Mutational analysis of a minibinder against a Trichoplax calponin-homology domain protein

The target was a calponin-homology (CH) domain-containing protein from Trichoplax, modelled with the sequence: MADIAPGYWLSPPKTYSSRDKRDLGKEMKVLHWISAIIGRSLGDDNAPAKLRDGIALCELINQLQPGSVSSITRSRSSFGKIQNISKFLKAAELYGVNKEDLFLPSTLYDGHHMVEVINAIESLALRVSHML

The starting design was a 94-residue minibinder: DEELEELIERILRQVRILKAFLEAFEYDDKSLMRLIRAAARLARQFRRDRSKGDGGEEEIRELRRVQAQLRKELREALREMREKGFFRKDDDDQ

Predicted structure:
């Protein structure tokens, strides 16, 4: 699959349900895990804002598997941030996360359905045990 | 040889990542944490031995045995964490 394939954006939106309600405690735990791995604090809350530029996620997966994301964009532009998120998602798939457990870049960038984002990060963490 | 060095570094990286995960999620399993620490100590010991020119097939076999034990214990712990609602907080039938 091409890295920038449009199919990443064409999936139908999920039906909104109580399952999409945010779990702030779990978001905090995920932020703490990412912080411990990348060596800098993301704080305790506001995961959508803290993860939006994709930088921390790219740093995370580079710690799990060095070289997964060769360049991380520091641009303030939406394109650069979405590019980082897309690089993370591709790297997570290559690391072994099932495509159905991943999210669309716009999900994180827009801050919608954070349950999906958190579930994907947890799925990534679980893949470490399978790589043992 | 390169195989031993790669295995040592992989185990050390994986143990660090898993330890941080369990601590962040506050999963208290003293037996698993002891195993994780012991695996790290063994890998660091073999790294020191290798820097002195020591190490070979016996060390590789021992590290792979420890890896297998880690994998088994971790899978059991992760299953328990799932059953207790640590992941995928969905109310599928609500």

All structures and changes in binding described here are computed predictions rather than measurements.

The first trial, p.Lys52Glu, reversed a charge on binder helix 2, where the lysine had no lasting contact with the target. Predicted binding was essentially unchanged. The glutamate also lay away from the interface, and the starting design remained the incumbent, the best design so far and the basis for the next trial.

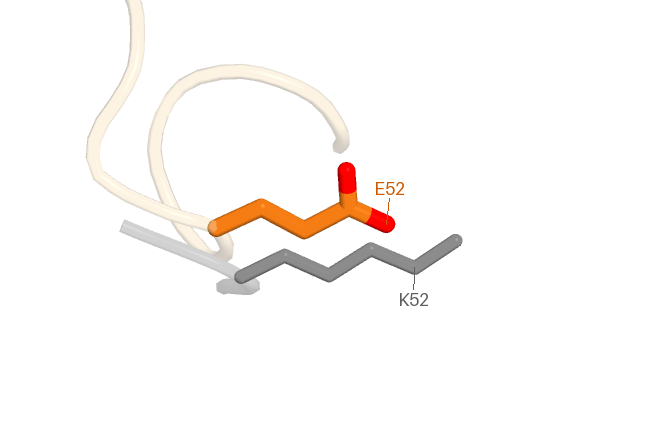
The p.Lys52Glu site, with the old side chain in gray and the new in orange; target residues, blue in close-ups, are too distant to appear. Here and below, any dashes link polar atoms that lie close in one sampled model; the text goes by what most predictions agree on, which may be fewer bonds.

Trial 2 introduced p.Gln14Glu on helix 1, where the glutamine rested against target Val128 and Leu132 and hydrogen-bonded to the Met131 backbone. The mutation was predicted to diminish binding severely. No reliable pose emerged, suggesting that this largely nonpolar patch tolerated a negative charge poorly.

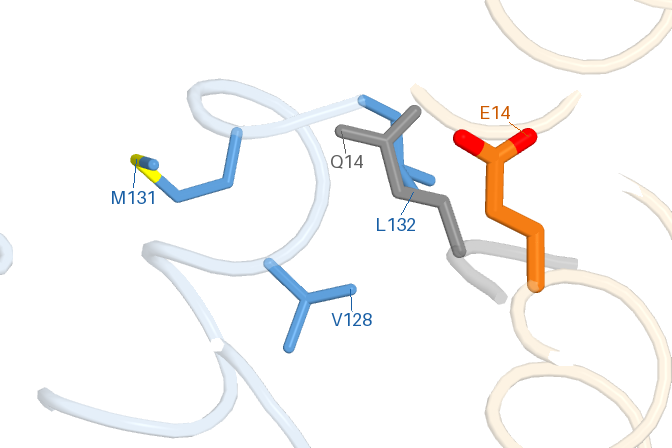
The p.Gln14Glu site with target Val128, Met131 and Leu132.

In trial 3, p.Asp90Gln replaced a loop residue with no persistent target contact. The prediction hardly moved, and the incumbent stood. Glutamine likewise found no stable partner.

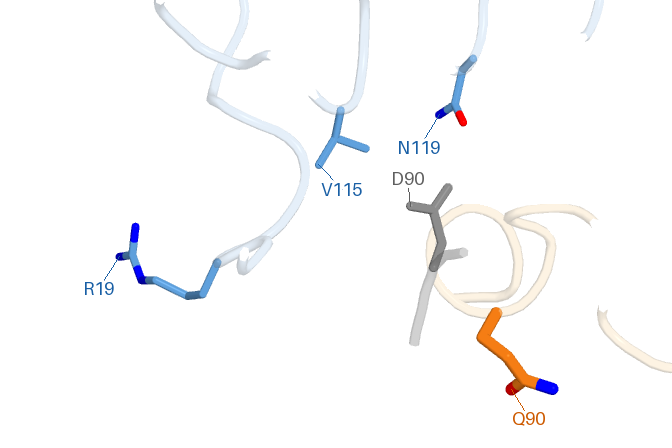
The p.Asp90Gln site with target Arg19, Val115 and Asn119.

Trial 4 combined p.Gln14Asn+p.Arg88Met+p.Asp90Ser, revisiting positions 14 and 90 and replacing a loop arginine whose backbone hydrogen-bonded to target Glu122. The combination was predicted to boost binding and became the incumbent. Binder Asn14 still met target Val128 and Leu132, Met88 kept the backbone bond, and Ser90 grazed target Asn119. The backbone of binder Phe86 also gained a hydrogen bond to target Lys26. This trial alone could not apportion the credit.

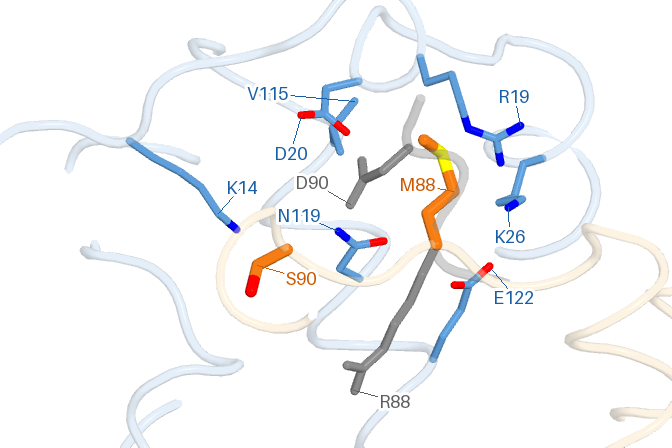
The p.Arg88Met+p.Asp90Ser sites with target residues including Lys26, Val115, Asn119 and Glu122.

Trial 5 made p.Asp29Ser at a loop position that did not engage the target. A boost in binding was predicted, and the mutation was carried forward. Serine made no stable contact either, and the bond from binder Phe86 to target Lys26 disappeared, so the contacts did not explain the gain.

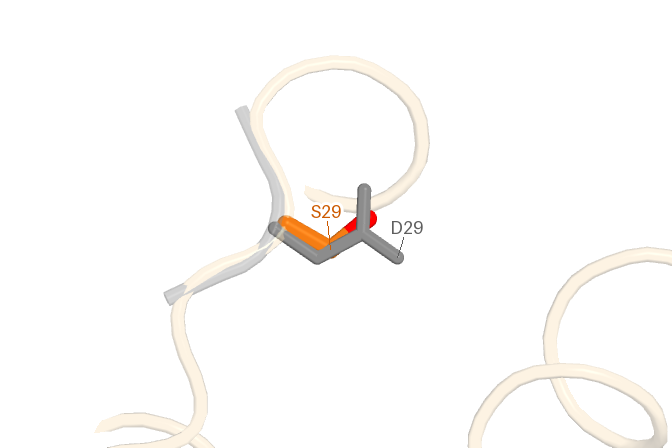
The p.Asp29Ser site, with no target residue near enough to draw.

Trial 6 tested p.Ile17Val+p.Phe21Ser+p.Met88Phe. On helix 1, Ile17 had nestled among target Trp33, Ile37, Leu64 and Val128, and Phe21 against target Trp33 and Ala125. In the incumbent, Met88 lay against target Asp23, Lys26, Val115, Ile118 and Glu122. Together the mutations were predicted to diminish binding. In a shifted pose, Val17 touched target Ile37 and Met131, Ser21 hydrogen-bonded to target Trp33, and Phe88 met target Leu126. Lost hydrophobic bulk on helix 1 may have contributed.

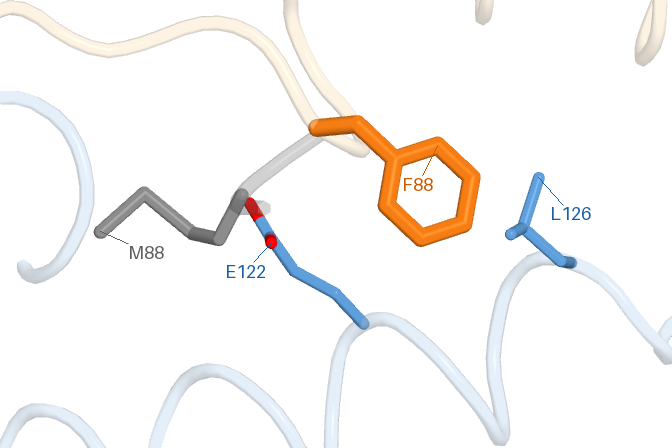
The p.Met88Phe site with target Glu122 and Leu126, the old binder superposed on the new pose.

Trial 7 comprised p.Ile17Thr+p.Arg47Lys+p.Leu74Trp. Ile17 occupied its hydrophobic site, Arg47 on helix 2 had no regular partner, and Leu74 on helix 3 touched target Ser129. Predicted binding diminished sharply. Yet Thr17 and Trp74 kept their predecessors' contacts, Lys47 stayed unengaged, and binder Ala20 reached target Ile37, leaving no evident cause among the contacts.

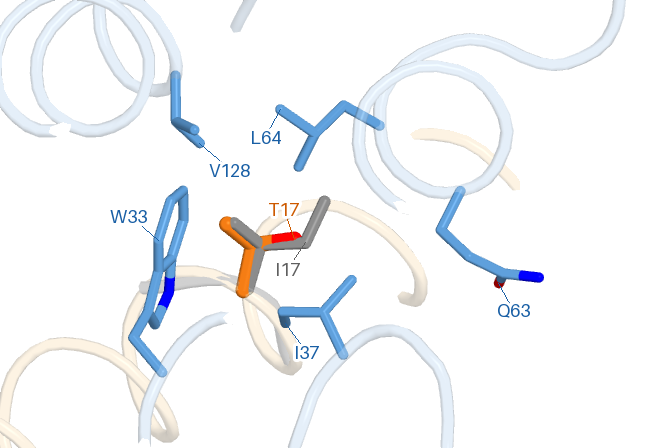
The p.Ile17Thr site with target Trp33, Ile37, Leu64 and Val128.

Trial 8 isolated p.Met88Phe, removing the methionine that lay against target Val115, Ile118 and their neighbours. This was predicted to diminish binding. Phenylalanine retained the backbone bond to target Glu122 but leaned on Ser123 instead, and binder Gly85 lost its backbone bond to target Lys26. A rigid ring probably could not settle where the flexible methionine had.

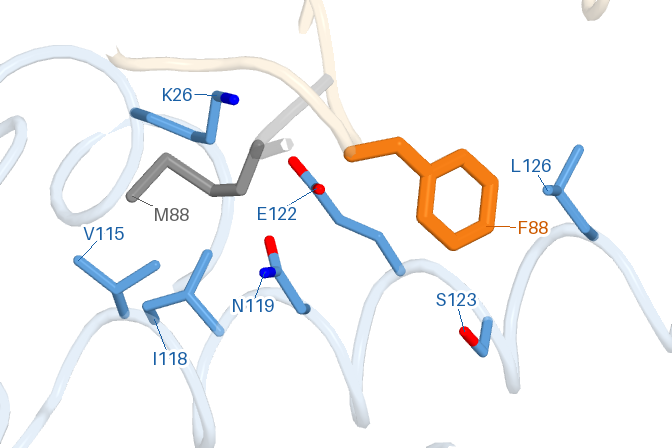
The p.Met88Phe site with target residues including Val115, Ile118, Glu122 and Ser123.

In trial 9, p.Ile17Thr alone altered the residue seated among target Trp33, Ile37, Leu64 and Val128. Binding was predicted to diminish greatly. Threonine lost the packing and backbone hydrogen bond with Trp33 but kept the other neighbours. Its hydroxyl was presumably costly to bury among nonpolar side chains, which could also account for trial 7.

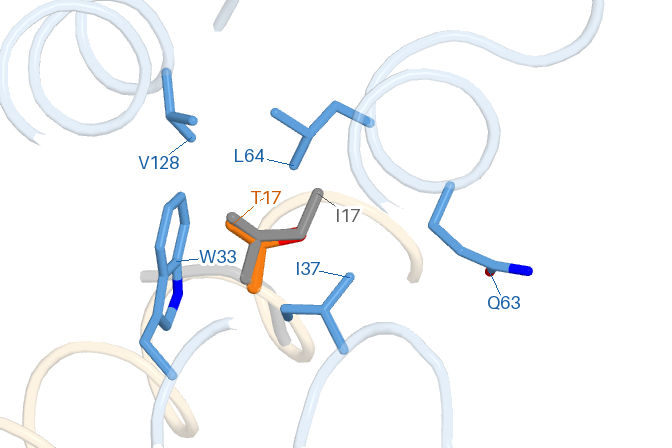
The p.Ile17Thr site with target Trp33, Ile37, Gln63, Leu64 and Val128.

Trial 10 applied p.Asn14Glu+p.Glu23Asp+p.Leu74Trp. In the incumbent, Asn14 touched target Val128 and Leu132 and bonded to the Met131 backbone, Glu23 on helix 1 was unengaged, and Leu74 met target Ser129. The set was predicted to diminish binding steeply. The binder moved, with Glu14 retaining only target Val128 and Trp74 merely brushing target Ala125. Given trial 2, the charge at position 14 was a plausible cause.

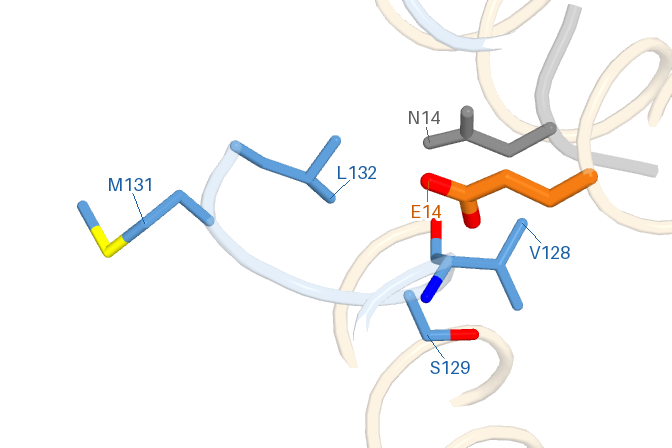
The p.Asn14Glu site with target Val128, Ser129, Met131 and Leu132.

Trial 11, p.Leu78Val, shortened a helix 3 residue that rested on target Leu126. The prediction was for diminished binding. Valine still reached Leu126, but binder Gly85 lost its bond to target Lys26, and binder Met88 parted from target Asp23 and Ile118. The longer leucine may have helped to support that loop.

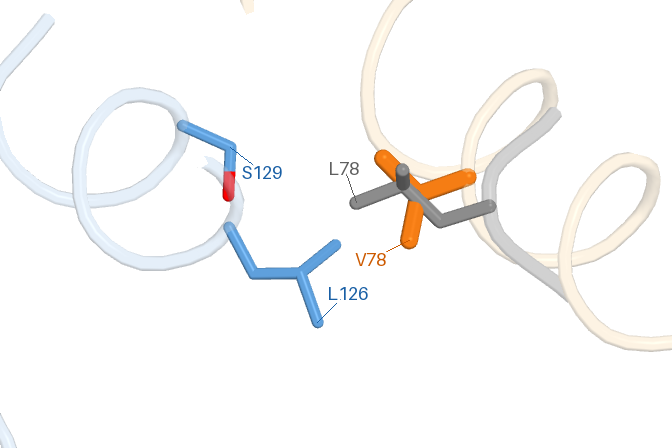
The p.Leu78Val site with target Leu126 and Ser129.

Trial 12 examined p.Asn14Glu by itself, replacing the amide that bonded to the backbone of target Met131. It was predicted to diminish binding drastically, and no dependable pose was obtained. A carboxylate cannot donate a hydrogen bond as an amide can and is costly to remove from water, which may explain why glutamate fared poorly in every background tried.

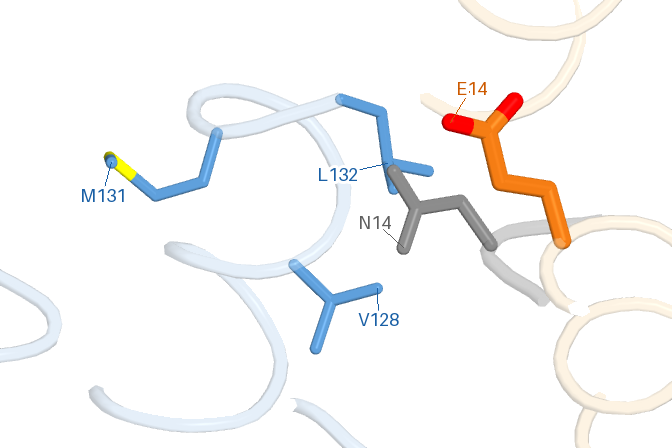
The p.Asn14Glu site with target Val128, Met131 and Leu132.

Trial 13, p.Met88Arg, restored the original residue where methionine contacted target Val115, Ile118 and their neighbours. The reversion was predicted to diminish binding strongly. Arginine touched only target Asn119, while binder Ile17 and Leu18 separated from target Trp33 and Val128, respectively. The site apparently preferred a side chain both flexible and nonpolar, implying that Met88 had contributed to the gain in trial 4.

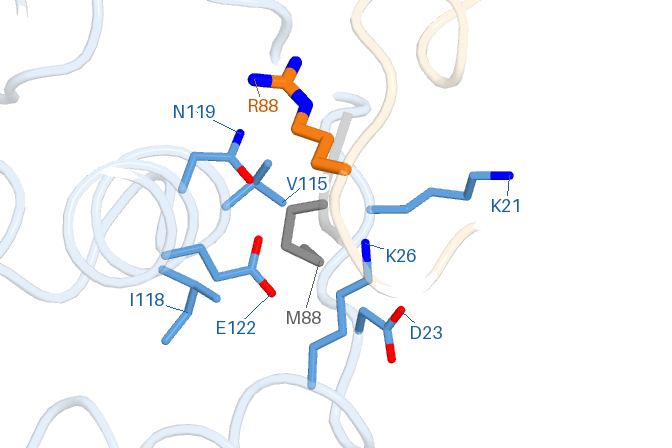
The p.Met88Arg site with target residues including Lys26, Val115, Ile118, Asn119 and Glu122.

In trial 14, p.Phe21His changed the ring lying against target Trp33 and Ala125. Predicted binding was greatly diminished. Histidine hydrogen-bonded to target Trp33 and the Ala125 backbone and touched Val128, but the pose shifted and binder Ile17 lost its hold on target Trp33 and Val128. The new polar bonds seemed a poor exchange for hydrophobic packing.

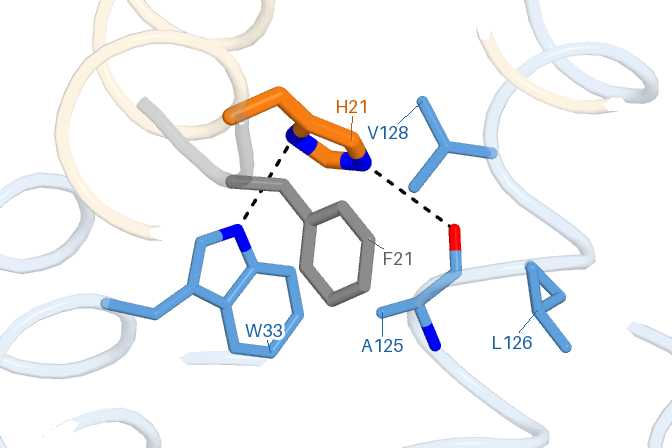
The p.Phe21His site with target Trp33, Ala125, Leu126 and Val128.

Trial 15 joined p.Asn14Met+p.Leu78Val+p.Phe86Ser. Asn14 had engaged target Val128, Met131 and Leu132, Leu78 had met target Leu126, and loop residue Phe86 had skimmed target Lys26 and Glu122. These mutations were predicted to diminish binding severely. In the altered pose, Met14 touched only target Leu132, Val78 kept target Leu126, and Ser86 grazed target Lys29. Binder Ile17 again left target Trp33 and Val128, a probable cost that could not be assigned to any one mutation.

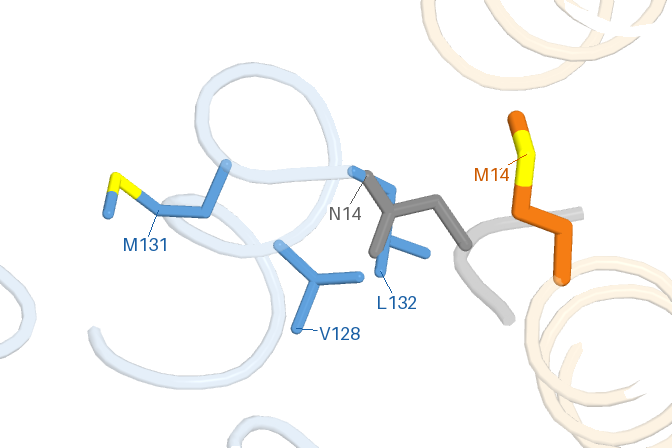
The p.Asn14Met site with target Val128, Met131 and Leu132.

Trial 16 introduced p.Arg16Tyr+p.Leu18Ala+p.Asp92Leu. On helix 1, Arg16 had hydrogen-bonded to target Gln63 and Leu18 had touched target Val128 and Leu132, whereas loop residue Asp92 had no stable partner. Binding was predicted to diminish. Tyr16 bonded to the backbones of target Ala36 and Ile37, while Ala18 and Leu92 made no lasting contact. The pose changed, drawing binder Ile17 off target Trp33 and Val128, which perhaps outweighed the new bonds.

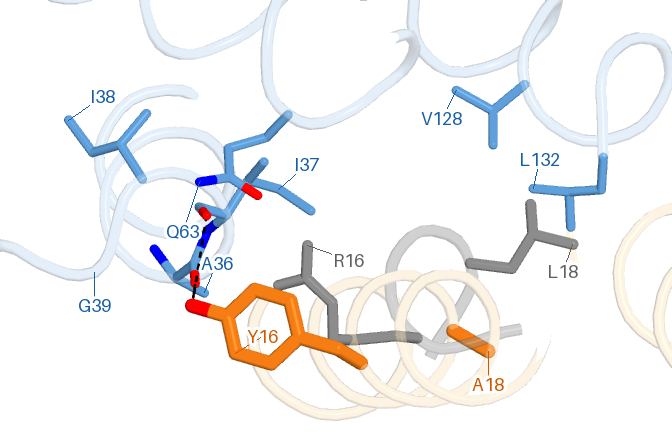
The p.Arg16Tyr+p.Leu18Ala sites with target residues including Ala36, Ile37, Gln63, Val128 and Leu132.

Trial 17 made p.Asp49Thr on helix 2, where the aspartate had no sustained target contact. It was predicted to boost binding and entered the incumbent. Threonine also stayed clear of the target, although binder Leu70 now touched target Leu132. Any benefit was presumably indirect.

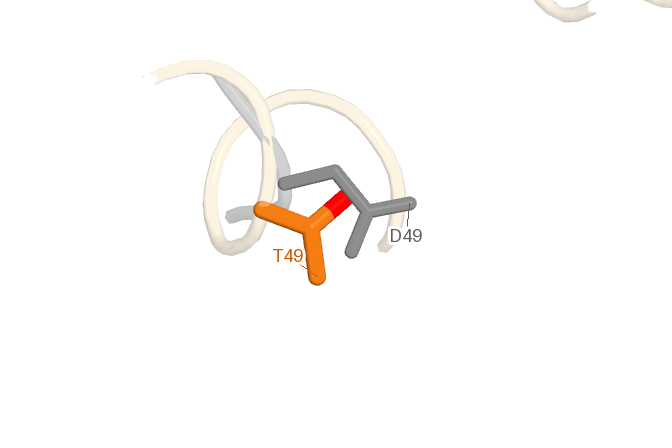
The p.Asp49Thr site, with no target residue near enough to draw.

Trial 18 applied p.Leu78Val to the new incumbent, again shortening the side chain on target Leu126. As before, it was predicted to diminish binding. Valine kept that contact, but binder Leu70 left target Leu132 and binder Gly85 lost its bond to target Lys26, consistent with a supporting role for Leu78.

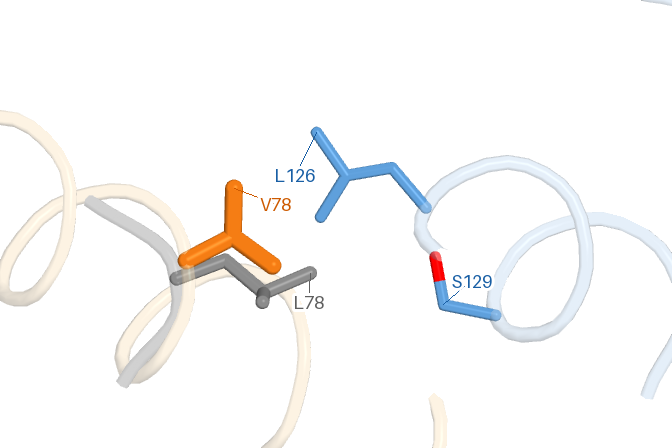
The p.Leu78Val site beside target Leu126 and Ser129.

In trial 19, p.Phe21Ile exchanged the ring against target Trp33 and Ala125 for a branched aliphatic chain. This was predicted to diminish binding sharply. Isoleucine touched target Trp33 and Val128, but binder Arg13 and Asn14 lost their bonds to the backbones of target Leu64 and Met131, respectively. Taken with the serine and histidine variants, this suggested that the position needed a large, nonpolar ring.

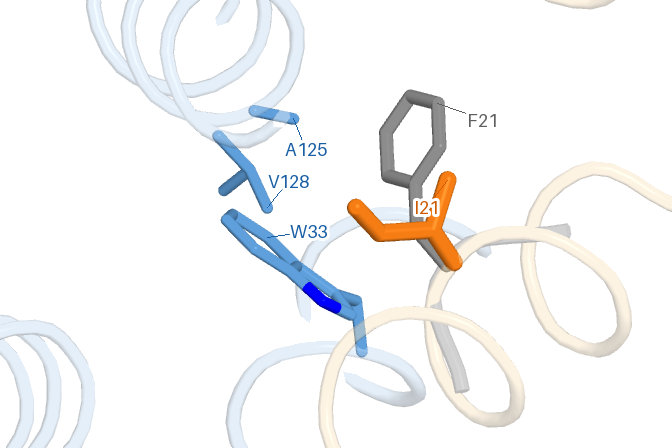
The p.Phe21Ile site with target Trp33, Ala125 and Val128.

The best design overall came from trial 17 and carried p.Gln14Asn+p.Asp29Ser+p.Asp49Thr+p.Arg88Met+p.Asp90Ser, which together were predicted to boost binding greatly over the start, with a confidently modelled interface. Its sequence was: DEELEELIERILRNVRILKAFLEAFEYDSKSLMRLIRAAARLARQFRRTRSKGDGGEEEIRELRRVQAQLRKELREALREMREKGFFMKSDDDQ

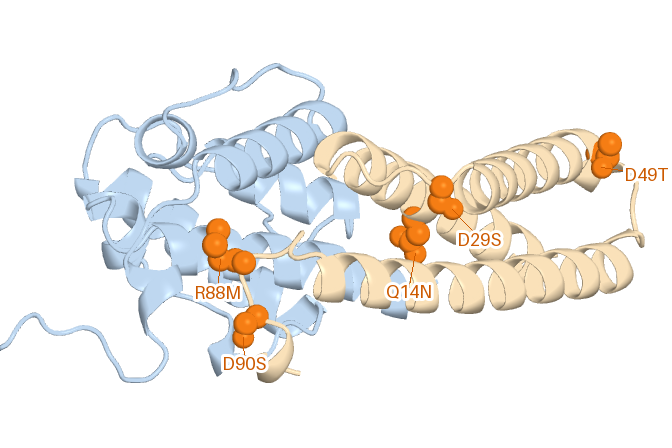
The final complex, with the target in pale blue, the binder in pale orange and side chains differing from the start as orange spheres.

The predictions favored a hydrophobic face on binder helix 1, with isoleucine at position 17 among target Trp33, Ile37, Leu64 and Val128, and phenylalanine at position 21 against target Trp33 and Ala125. Beside these, they favored a neutral amide at position 14, able to bond to the backbone of target Met131. On helix 3, leucine was preferred to valine at position 78, against target Leu126, and in the following loop a flexible, nonpolar methionine at position 88 best suited target Val115 and Ile118. Binder Arg13, Arg16, Leu18 and Leu74 also lined the interface but were never varied alone.

The predictions disfavored a negative charge at binder position 14, a small polar residue at 17, a polar or nonaromatic one at 21, and arginine or phenylalanine at 88. New hydrogen bonds did not compensate for displacing binder Ile17 from target Trp33. Away from the interface, small neutral residues were favored over aspartate at binder positions 29 and 49, for reasons the contacts left unclear.